The starting design was a 64-residue minibinder modeled against an integral membrane protein from Streptomyces, of which the sequence shown may be a single domain.

Target sequence: MPAPGAEYAEELAYVYDAVAEGDTVRVTVEPLRTVRGGATPTGEVHTLTLPRGTPVEARRLSGGNPADLRLDELLDRLAAGRKWAFAIDYDGEGRVHSLREAYWLGD

Starting binder sequence: PRVVNIIPDLEDGETVYHIFIESDSGRLFVLSTKDKRLVDKIRNGDAEAIKAHGRPKIRILRDN

Here is the predicted structure of the unmutated complex.
């Protein structure tokens, strides 16, 4: 059992799309891999199903520090057709616990 | 797993380190921490500090 303050690694993935389905949101993701130390899409696109209340943290479009976004705001950003890189935090049972934008990953 | 890169960042006036970790399958993970002691151990290649991994979650073992 991790102690308070324990660090957990989060999976890096691109998020391409999100669709609301009642109390859940289905997001389309592509995990990243490393090639010669750089981040590269795996080509393995799949979906994740998230509760609507899943915490999302992302930088505002004006820049600055990350701030909480509602998942509905994430849906709006993705509907504009721009992919976004996220660090995905899973719980110990494989469910998505939170998403946070990996703005520091670069292009 | 192995460490691919470490990038410092500034969040709310505090330095946060983003540690990029490649899993044994080649997937890319990140550990973000303010704990410079952990960063220094990882920077020095302490494999036991890196070792714990549970997909989709990696647990980083603390110095024993």
């Amino acid at each position: 059992m991790p102690a308070p303050g324990a660090e957990y690694a989060e999976e890096l993935a691109y998020v391409y799309d999100a669709v609301a389905e009642g109390d859940t949101v289905r997001v389309t993701v592509e995990p990243l891999r490393t090639v010669r130390g750089g981040a590269t899409p795996t080509g393995e696109v799949h979906t994740l199903t998230l509760p609507r209340g899943t915490p999302v943290e992302a930088r505002r479009l004006s820049g600055g520090n990350p701030a909480d976004l509602r998942l509905d705001e994430l849906l709006d950003r993705l509907a504009a057709g721009r992919k976004w890189a996220f660090a995905i935090d899973y719980d110990g049972e494989g469910r998505v616990h939170s998403l946070r934008e990996a703005y520091w990953l670069g292009d | 797993p192995r460490v691919v890169n470490i990038i410092p960042d500034l969040e709310d006036g505090e330095t946060v380190y983003h540690i990029f970790i490649e899993s044994d399958s080649g997937r890319l993970f990140v550990l973000s921490t303010k704990d410079k002691r952990l960063v220094d151990k990882i920077r020095n290649g302490d494999a036991e500090a890196i070792k714990a991994h549970g997909r989709p979650k990696i647990r980083i073992l603390r110095d024993n």

The binder's third strand lay along the target, with L28 and V30 forming backbone hydrogen bonds to target E10, L12 and L32. Binder H18 and F20 rested against target W104, and R27 formed salt bridges with target E11 and E44. Throughout, target residues are labeled as such, and all others are the binder's.

All structures were computed, and every effect on binding is a prediction from those models, not a measurement. Each mutant was built on and compared with the working design, the best one up to that point.

The first mutant combined P56Y and K57R. P56 had only grazed target A9, while K57 had packed on target Y8 and D91 and hydrogen-bonded to the backbone of target Y90. This variant was predicted to be a stronger binder than the starting design and became the working design. R57 kept only the contact with target Y8, and Y56 had no steady partner, so the contacts did not explain the gain.

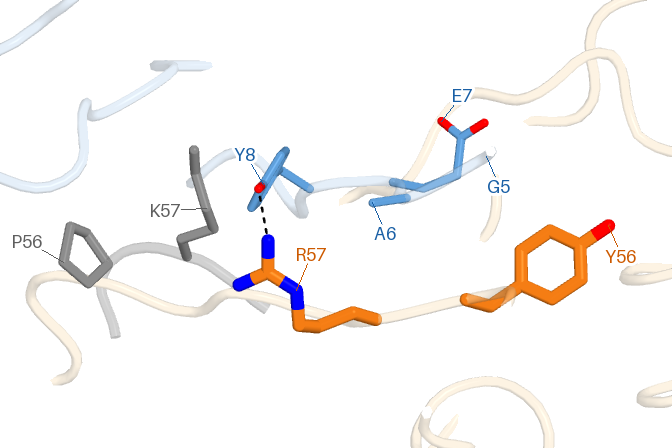
P56Y and K57R near target E7 and Y8, with the old binder laid onto the new pose, old side chains in gray, new ones in orange and target residues in blue. Here and below, any dashes link polar atoms that lie close in one sampled model; the text goes by what most predictions agree on, which may be fewer bonds.

D9A and R55I replaced an aspartate that hydrogen-bonded to target Y103 and an arginine with no steady target contact. Relative to the working design, the pair seemed to disfavor complex formation in the model. A9 hardly reached target Y103, and I55 made no lasting contact. The missing hydrogen bond was a plausible cost, although the two substitutions were not separated.

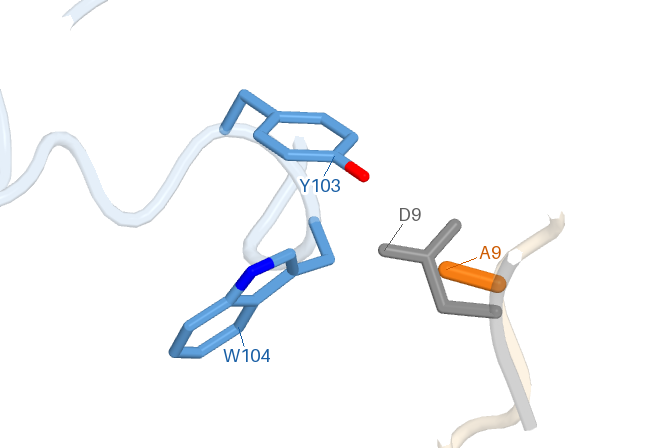
D9A beside target Y103 and W104.

V4I and H18F came next. V4 had only brushed target T34, whereas H18 had both packed on and hydrogen-bonded to target W104. The substitutions greatly weakened predicted affinity. I4 now packed on target T34 and F18 stayed against target W104, but phenylalanine cannot make histidine's hydrogen bond, and F20 lost its contact with target L105. The larger ring may have fitted this patch poorly.

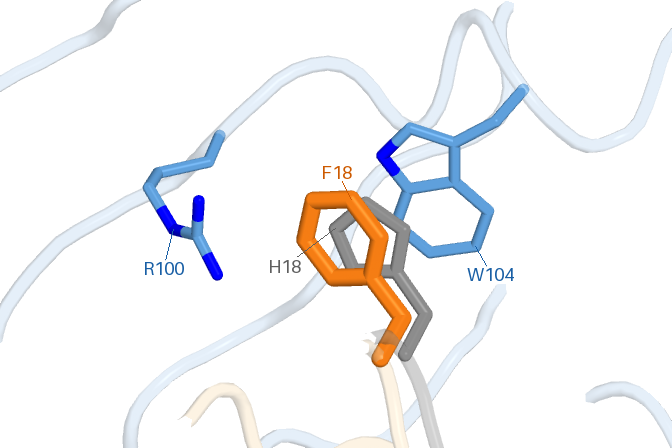
H18F with target R100 and W104.

D9R and R27S altered the hydrogen-bond partner of target Y103 and the arginine that bridged target E11 and E44 and packed on target P31. With both applied, predicted binding was enhanced, and the mutant became the working design. The pose shifted: R9 packed on target Y103 and W104, while S27 made little contact. R55 now packed on target Y8, formed a salt bridge with target D89 and hydrogen-bonded to the backbone of target Y90. Arginine lies well against aromatic rings, and these gains may have outweighed the lost bridges.

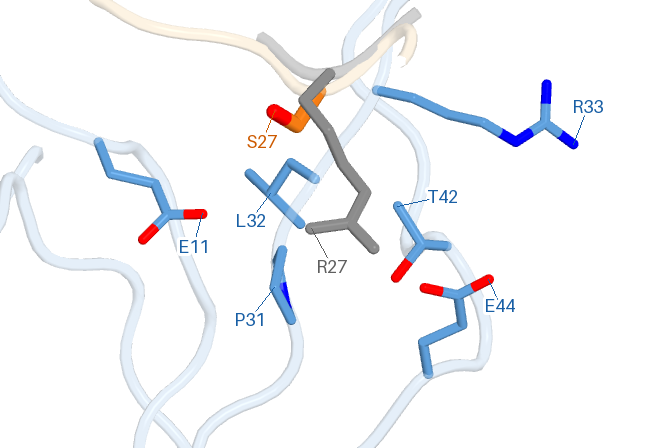
R27S among target E11, P31, L32, R33 and E44.

G26Q and S27N changed neighboring residues that lightly touched target L32 and R33. Compared with the working design, the variant was predicted to bind far more weakly, and it could not be placed reliably on the target. Glycine permits backbone angles that other residues resist, so its replacement may have strained the start of the third strand.

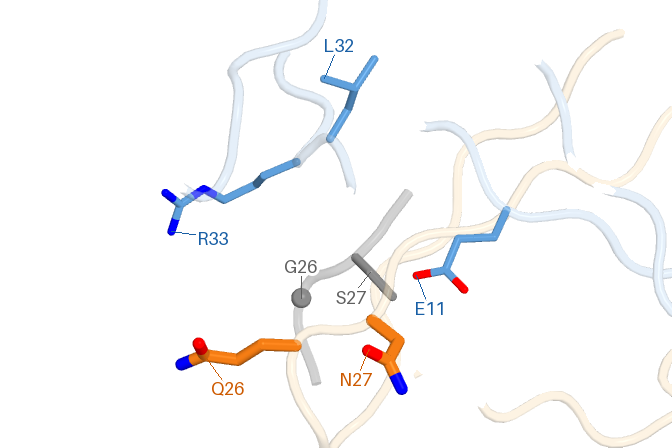
G26Q and S27N near target E11, L32 and R33.

R55V and Y56R were then combined. R55 had engaged target Y8 and the stretch from target D89 to G92, and Y56 by now shared a backbone hydrogen bond with target A9. The variant was a much weaker binder in the prediction, with no dependable docked arrangement. Valine has neither the reach nor the charge to bridge to target D89, a likely contributor, though Y56R may also have mattered.

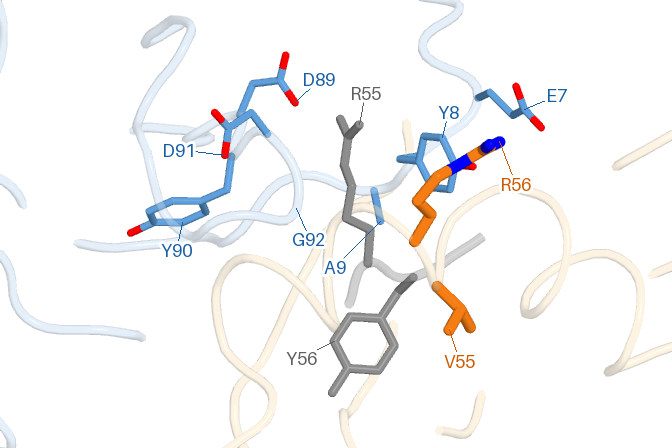
R55V and Y56R near target Y8, A9 and D89 to G92, with the variant laid onto the earlier design's pose.

H18L and V30R replaced two residues that packed on target W104; V30 also touched target L12 and paired with the backbone of target E10. Together they seemed to strongly disfavor the modeled complex. L18 still packed on target W104. R30 gained a salt bridge with target E10 but sat close to the like charge of target R100, and F20 again lost target L105. A long, charged side chain probably suited this largely hydrophobic site poorly.

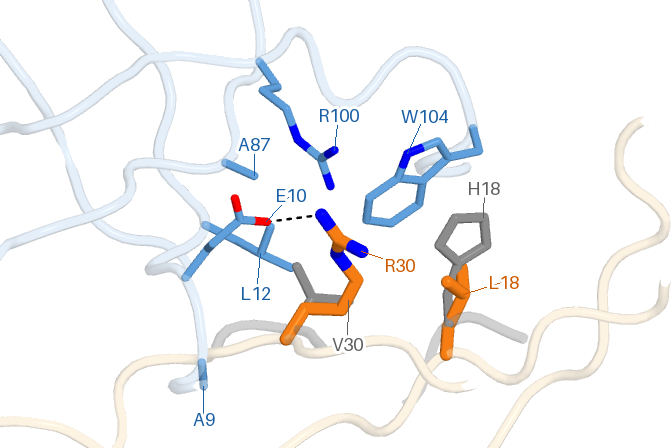
H18L and V30R among target E10, L12, R100 and W104.

E11Q and S32A affected two hydrogen-bonding residues, E11 with target Y103 and S32 with target R100. The pair sharply lowered predicted affinity, and the binder's position became uncertain. Alanine lacks serine's hydroxyl and glutamine lacks glutamate's charge, so both polar links may have suffered despite the modest changes in size.

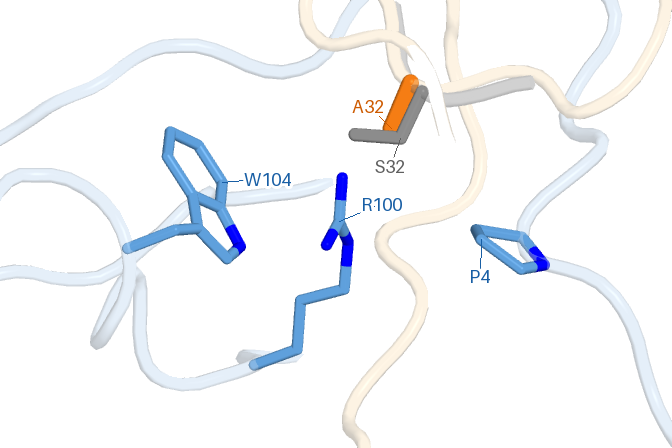
S32A near target R100 and W104, with the variant laid onto the earlier design's pose.

E14L and F29R changed a glutamate with no regular target partner and a phenylalanine that lay across target A9, E10 and E11. With these applied, binding was expected to be greatly reduced, and no trustworthy pose emerged. Although arginine might seem a match for the target's glutamates, the flat ring probably covered this strand better. An effect of E14L on the binder's own fold could not be excluded.

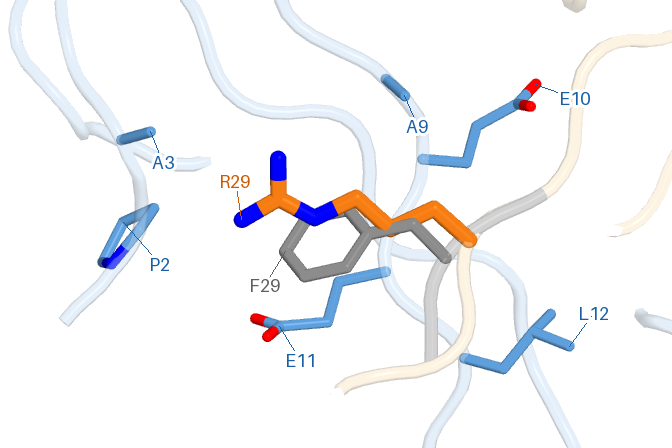
F29R beside target A9, E10, E11 and L12.

R9I and K34V replaced the arginine lying on target Y103 and W104 and a loop lysine with no stable contact. Against the working design, the variant was predicted to bind much more weakly, and its placement was unresolved. A short, branched isoleucine may have been unable to span the aromatic rings as arginine had, though K34V could have contributed.

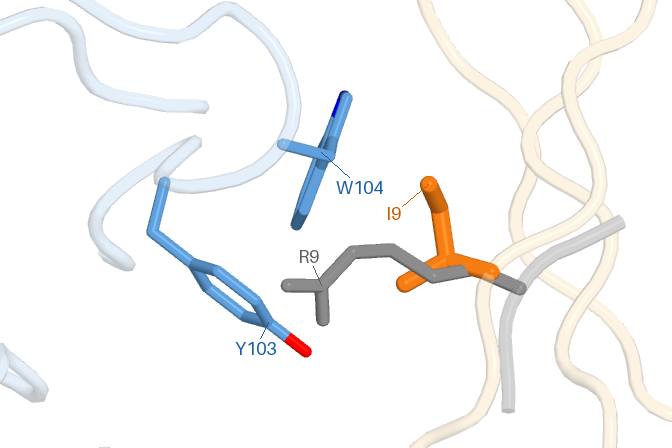
R9I with target Y103 and W104.

L28F was paired with R55F. L28 had hydrogen-bonded through its backbone to target L12 and L32 and packed on target L12, R33 and A39, while R55 had held the site around target D89. This variant was a far weaker predicted binder, again without a credible pose. A rigid ring at position 28 may have crowded the paired strands, and one at position 55 could not supply the salt bridge.

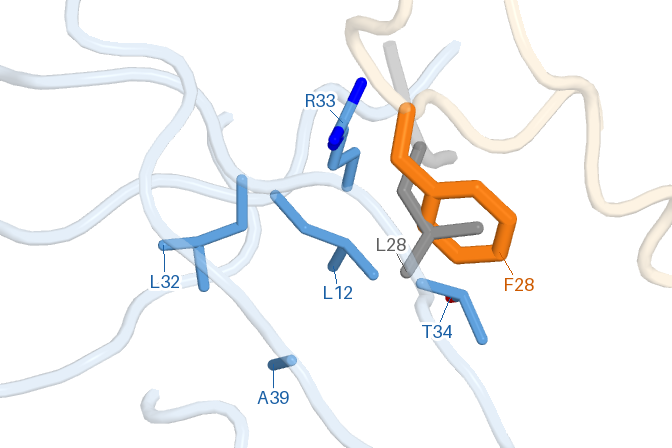
L28F among target L12, L32, R33, T34 and A39.

S27R and A49P changed a serine in slight contact with target E11, L32 and R33 and an alanine with no steady target contact. The pair seemed to favor complex formation in the model and was carried forward into the working design. R27 recovered its salt bridges with target E11 and E44 and its packing on target P31, whereas P49 engaged nothing consistently. The restored charge pairing was the likelier cause, suggesting that the earlier gain had come despite R27S, although proline might have helped indirectly.

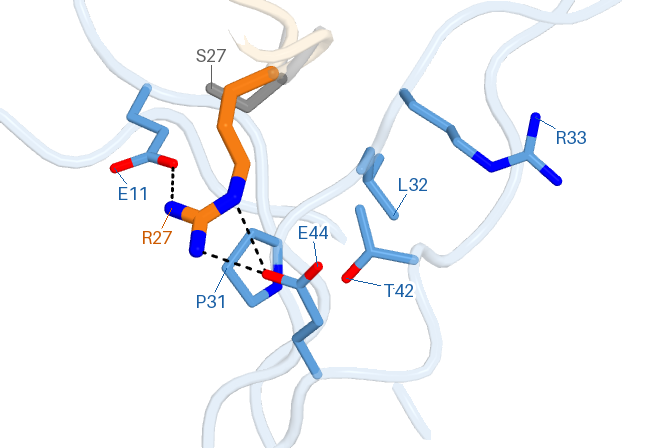
S27R among target E11, P31, L32, R33 and E44.

V30K and R55M replaced the valine packed on target L12 and the arginine bridging to target D89. They greatly weakened computed affinity. K30 formed a salt bridge with target E10, but F20 lost target L105 and S32 lost its hydrogen bond to target R100. M55 kept the packing on target Y8, D91 and G92 without arginine's polar bonds. As with V30R, a new salt bridge apparently could not make up for disruption nearby.

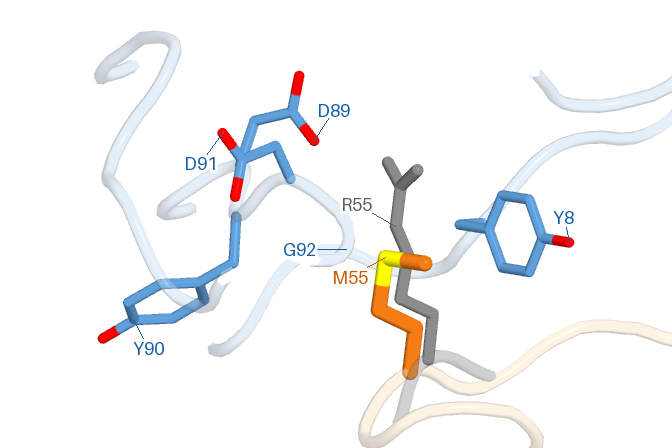
R55M beside target Y8 and D89 to G92.

G26E and Y56W changed the glycine skimming target L32, R33 and T34 and the tyrosine whose backbone bonded to target A9. With this pair, predicted binding was reduced. E26 gained a salt bridge with target R33 and W56 kept the backbone bond, but F29 lost its packing on target A9 and L31 its packing on target E7. The third strand may have sat less snugly, consistent with a preference for glycine at position 26.

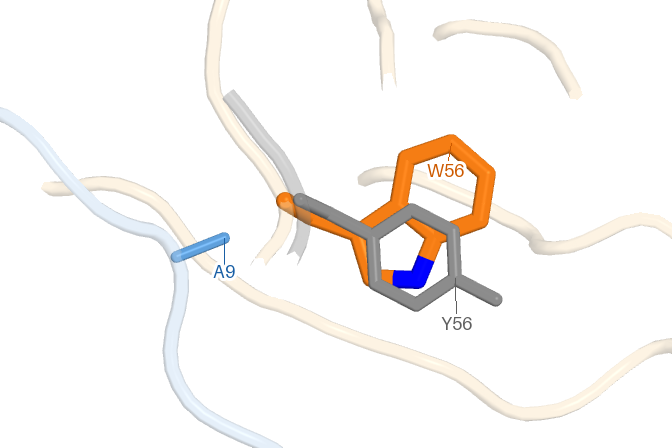
Y56W next to target A9.

L28D and L31K put charges in place of two leucines, L28 having packed on target L12, R33 and A39, and L31 on target E7 and A9. The variant was predicted to bind far more weakly than the working design. D28 kept the backbone pairing and added hydrogen bonds to target T34 but no longer touched target A39, and K31 retained only target E7. The cost of stripping water from charged groups probably exceeded what the new bonds returned.

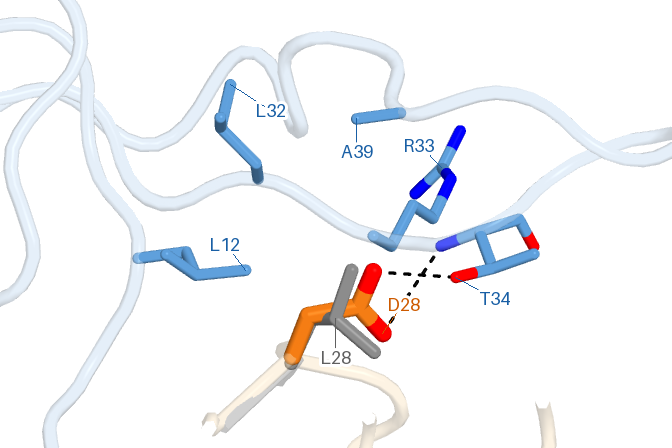
L28D among target L12, L32, R33, T34 and A39.

R9K and Y56A altered the arginine on target Y103 and W104 and the tyrosine paired with the backbone of target A9. The variant was a weaker binder in the prediction. K9 still packed on target W104 and gained a salt bridge with target D107, but it left target Y103; A56 preserved the backbone bond. Arginine's flat guanidinium group may have mattered beyond its charge, though alanine could also have destabilized the binder's strand.

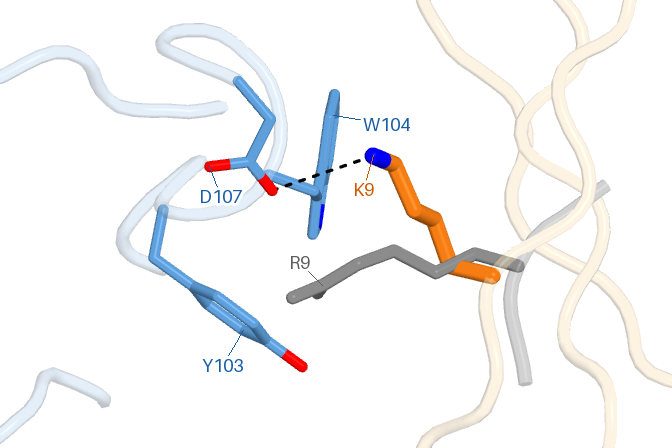
R9K with target Y103, W104 and D107.

F29Y and R55S changed the ring over target A9, E10 and E11 and the arginine spanning target Y8 and D89 to G92. They seemed to disfavor formation of the modeled complex. Y29 kept the same packing partners, whereas S55 gave up arginine's contacts for a hydrogen bond to the backbone of target A9. The short serine was therefore the more probable source of the loss.

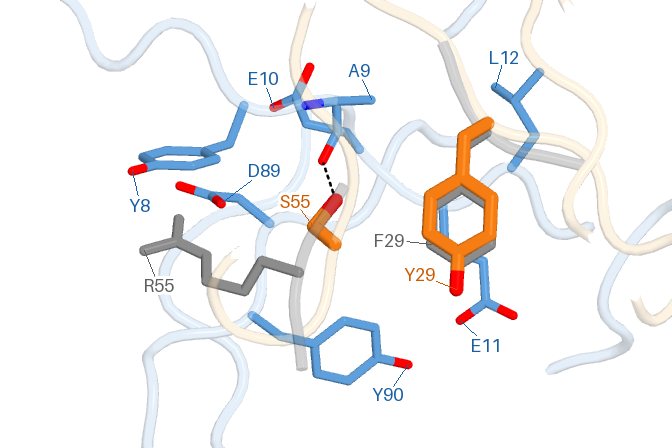
F29Y and R55S near target Y8 to L12, D89 and Y90.

N5D, at a position with no steady contact, was combined with R55F, at the partner of target D89. The pair lowered predicted affinity. D5 remained unengaged, and F55 packed on target Y8 and Y90 to G92 but made neither the salt bridge nor the hydrogen bond, so packing alone seemed insufficient. The survival of a pose hinted that L28F had driven the earlier, larger loss, although the working design had since changed.

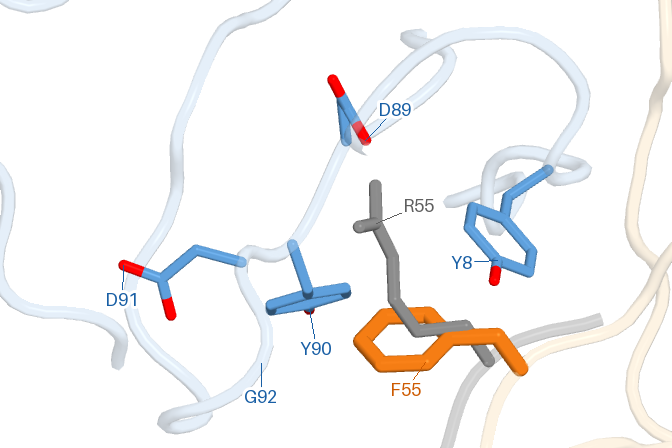
R55F beside target Y8 and D89 to G92.

H53D and R57K changed a loop histidine that grazed target G92 and an arginine that packed on target Y8. Predicted binding was essentially maintained, and the working design was left unchanged. D53 only brushed target Y8, while K57 kept its packing there and added a salt bridge with target E7. The loss of the R55 bridge to target D89 and of L31 packing on target E7 may have offset that gain.

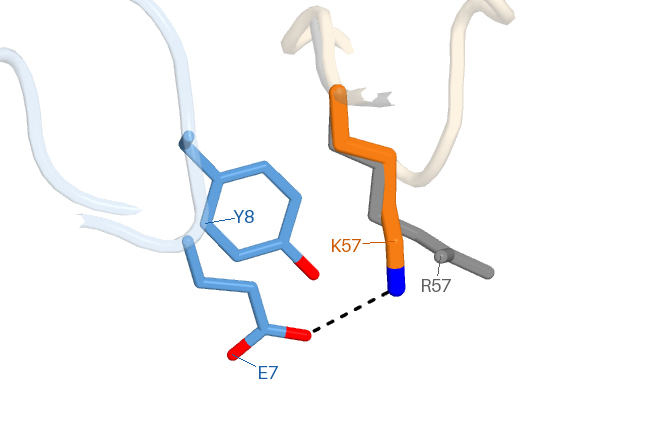
R57K with target E7 and Y8.

The best design overall was the one obtained with S27R and A49P. It differed from the start by D9R, A49P, P56Y and K57R, with position 27 back to arginine. It was predicted to bind far better than the starting design, and its interface was modeled with confidence.

Final binder sequence: PRVVNIIPRLEDGETVYHIFIESDSGRLFVLSTKDKRLVDKIRNGDAEPIKAHGRYRIRILRDN

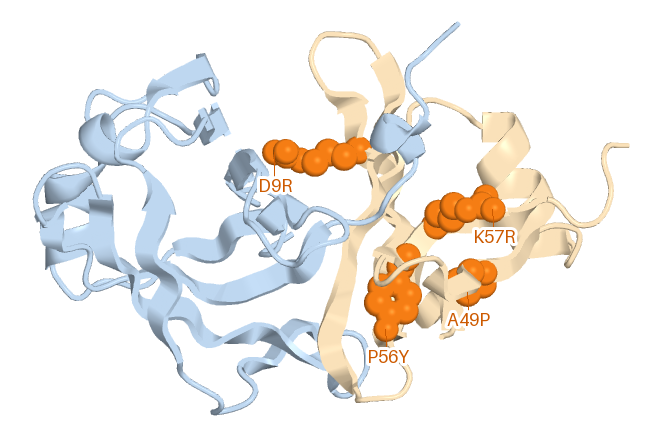
The final complex, with the target in pale blue, the binder in pale orange and side chains that differ from the start as orange spheres.

Because substitutions came in pairs, preferences at single positions remained inferences. The predictions favored a binder strand paired with the target's backbone and carrying uncharged, hydrophobic side chains: leucine at 28, an aromatic ring at 29, valine at 30 and leucine at 31. Around it, they favored H18 and F20 against target W104, the S32 hydroxyl toward target R100, and a backbone bond from position 56 to target A9. Arginine was preferred at 9 for target Y103 and W104, at 27 for target E11 and E44, and at 55 for target Y8, D89 and Y90, while either basic residue appeared acceptable at 57. The predictions argued against charges at positions 28 to 31, even where new polar bonds formed, and against added bulk at 28, hydrophobic replacements for H18, loss of G26, or an uncharged side chain at 55.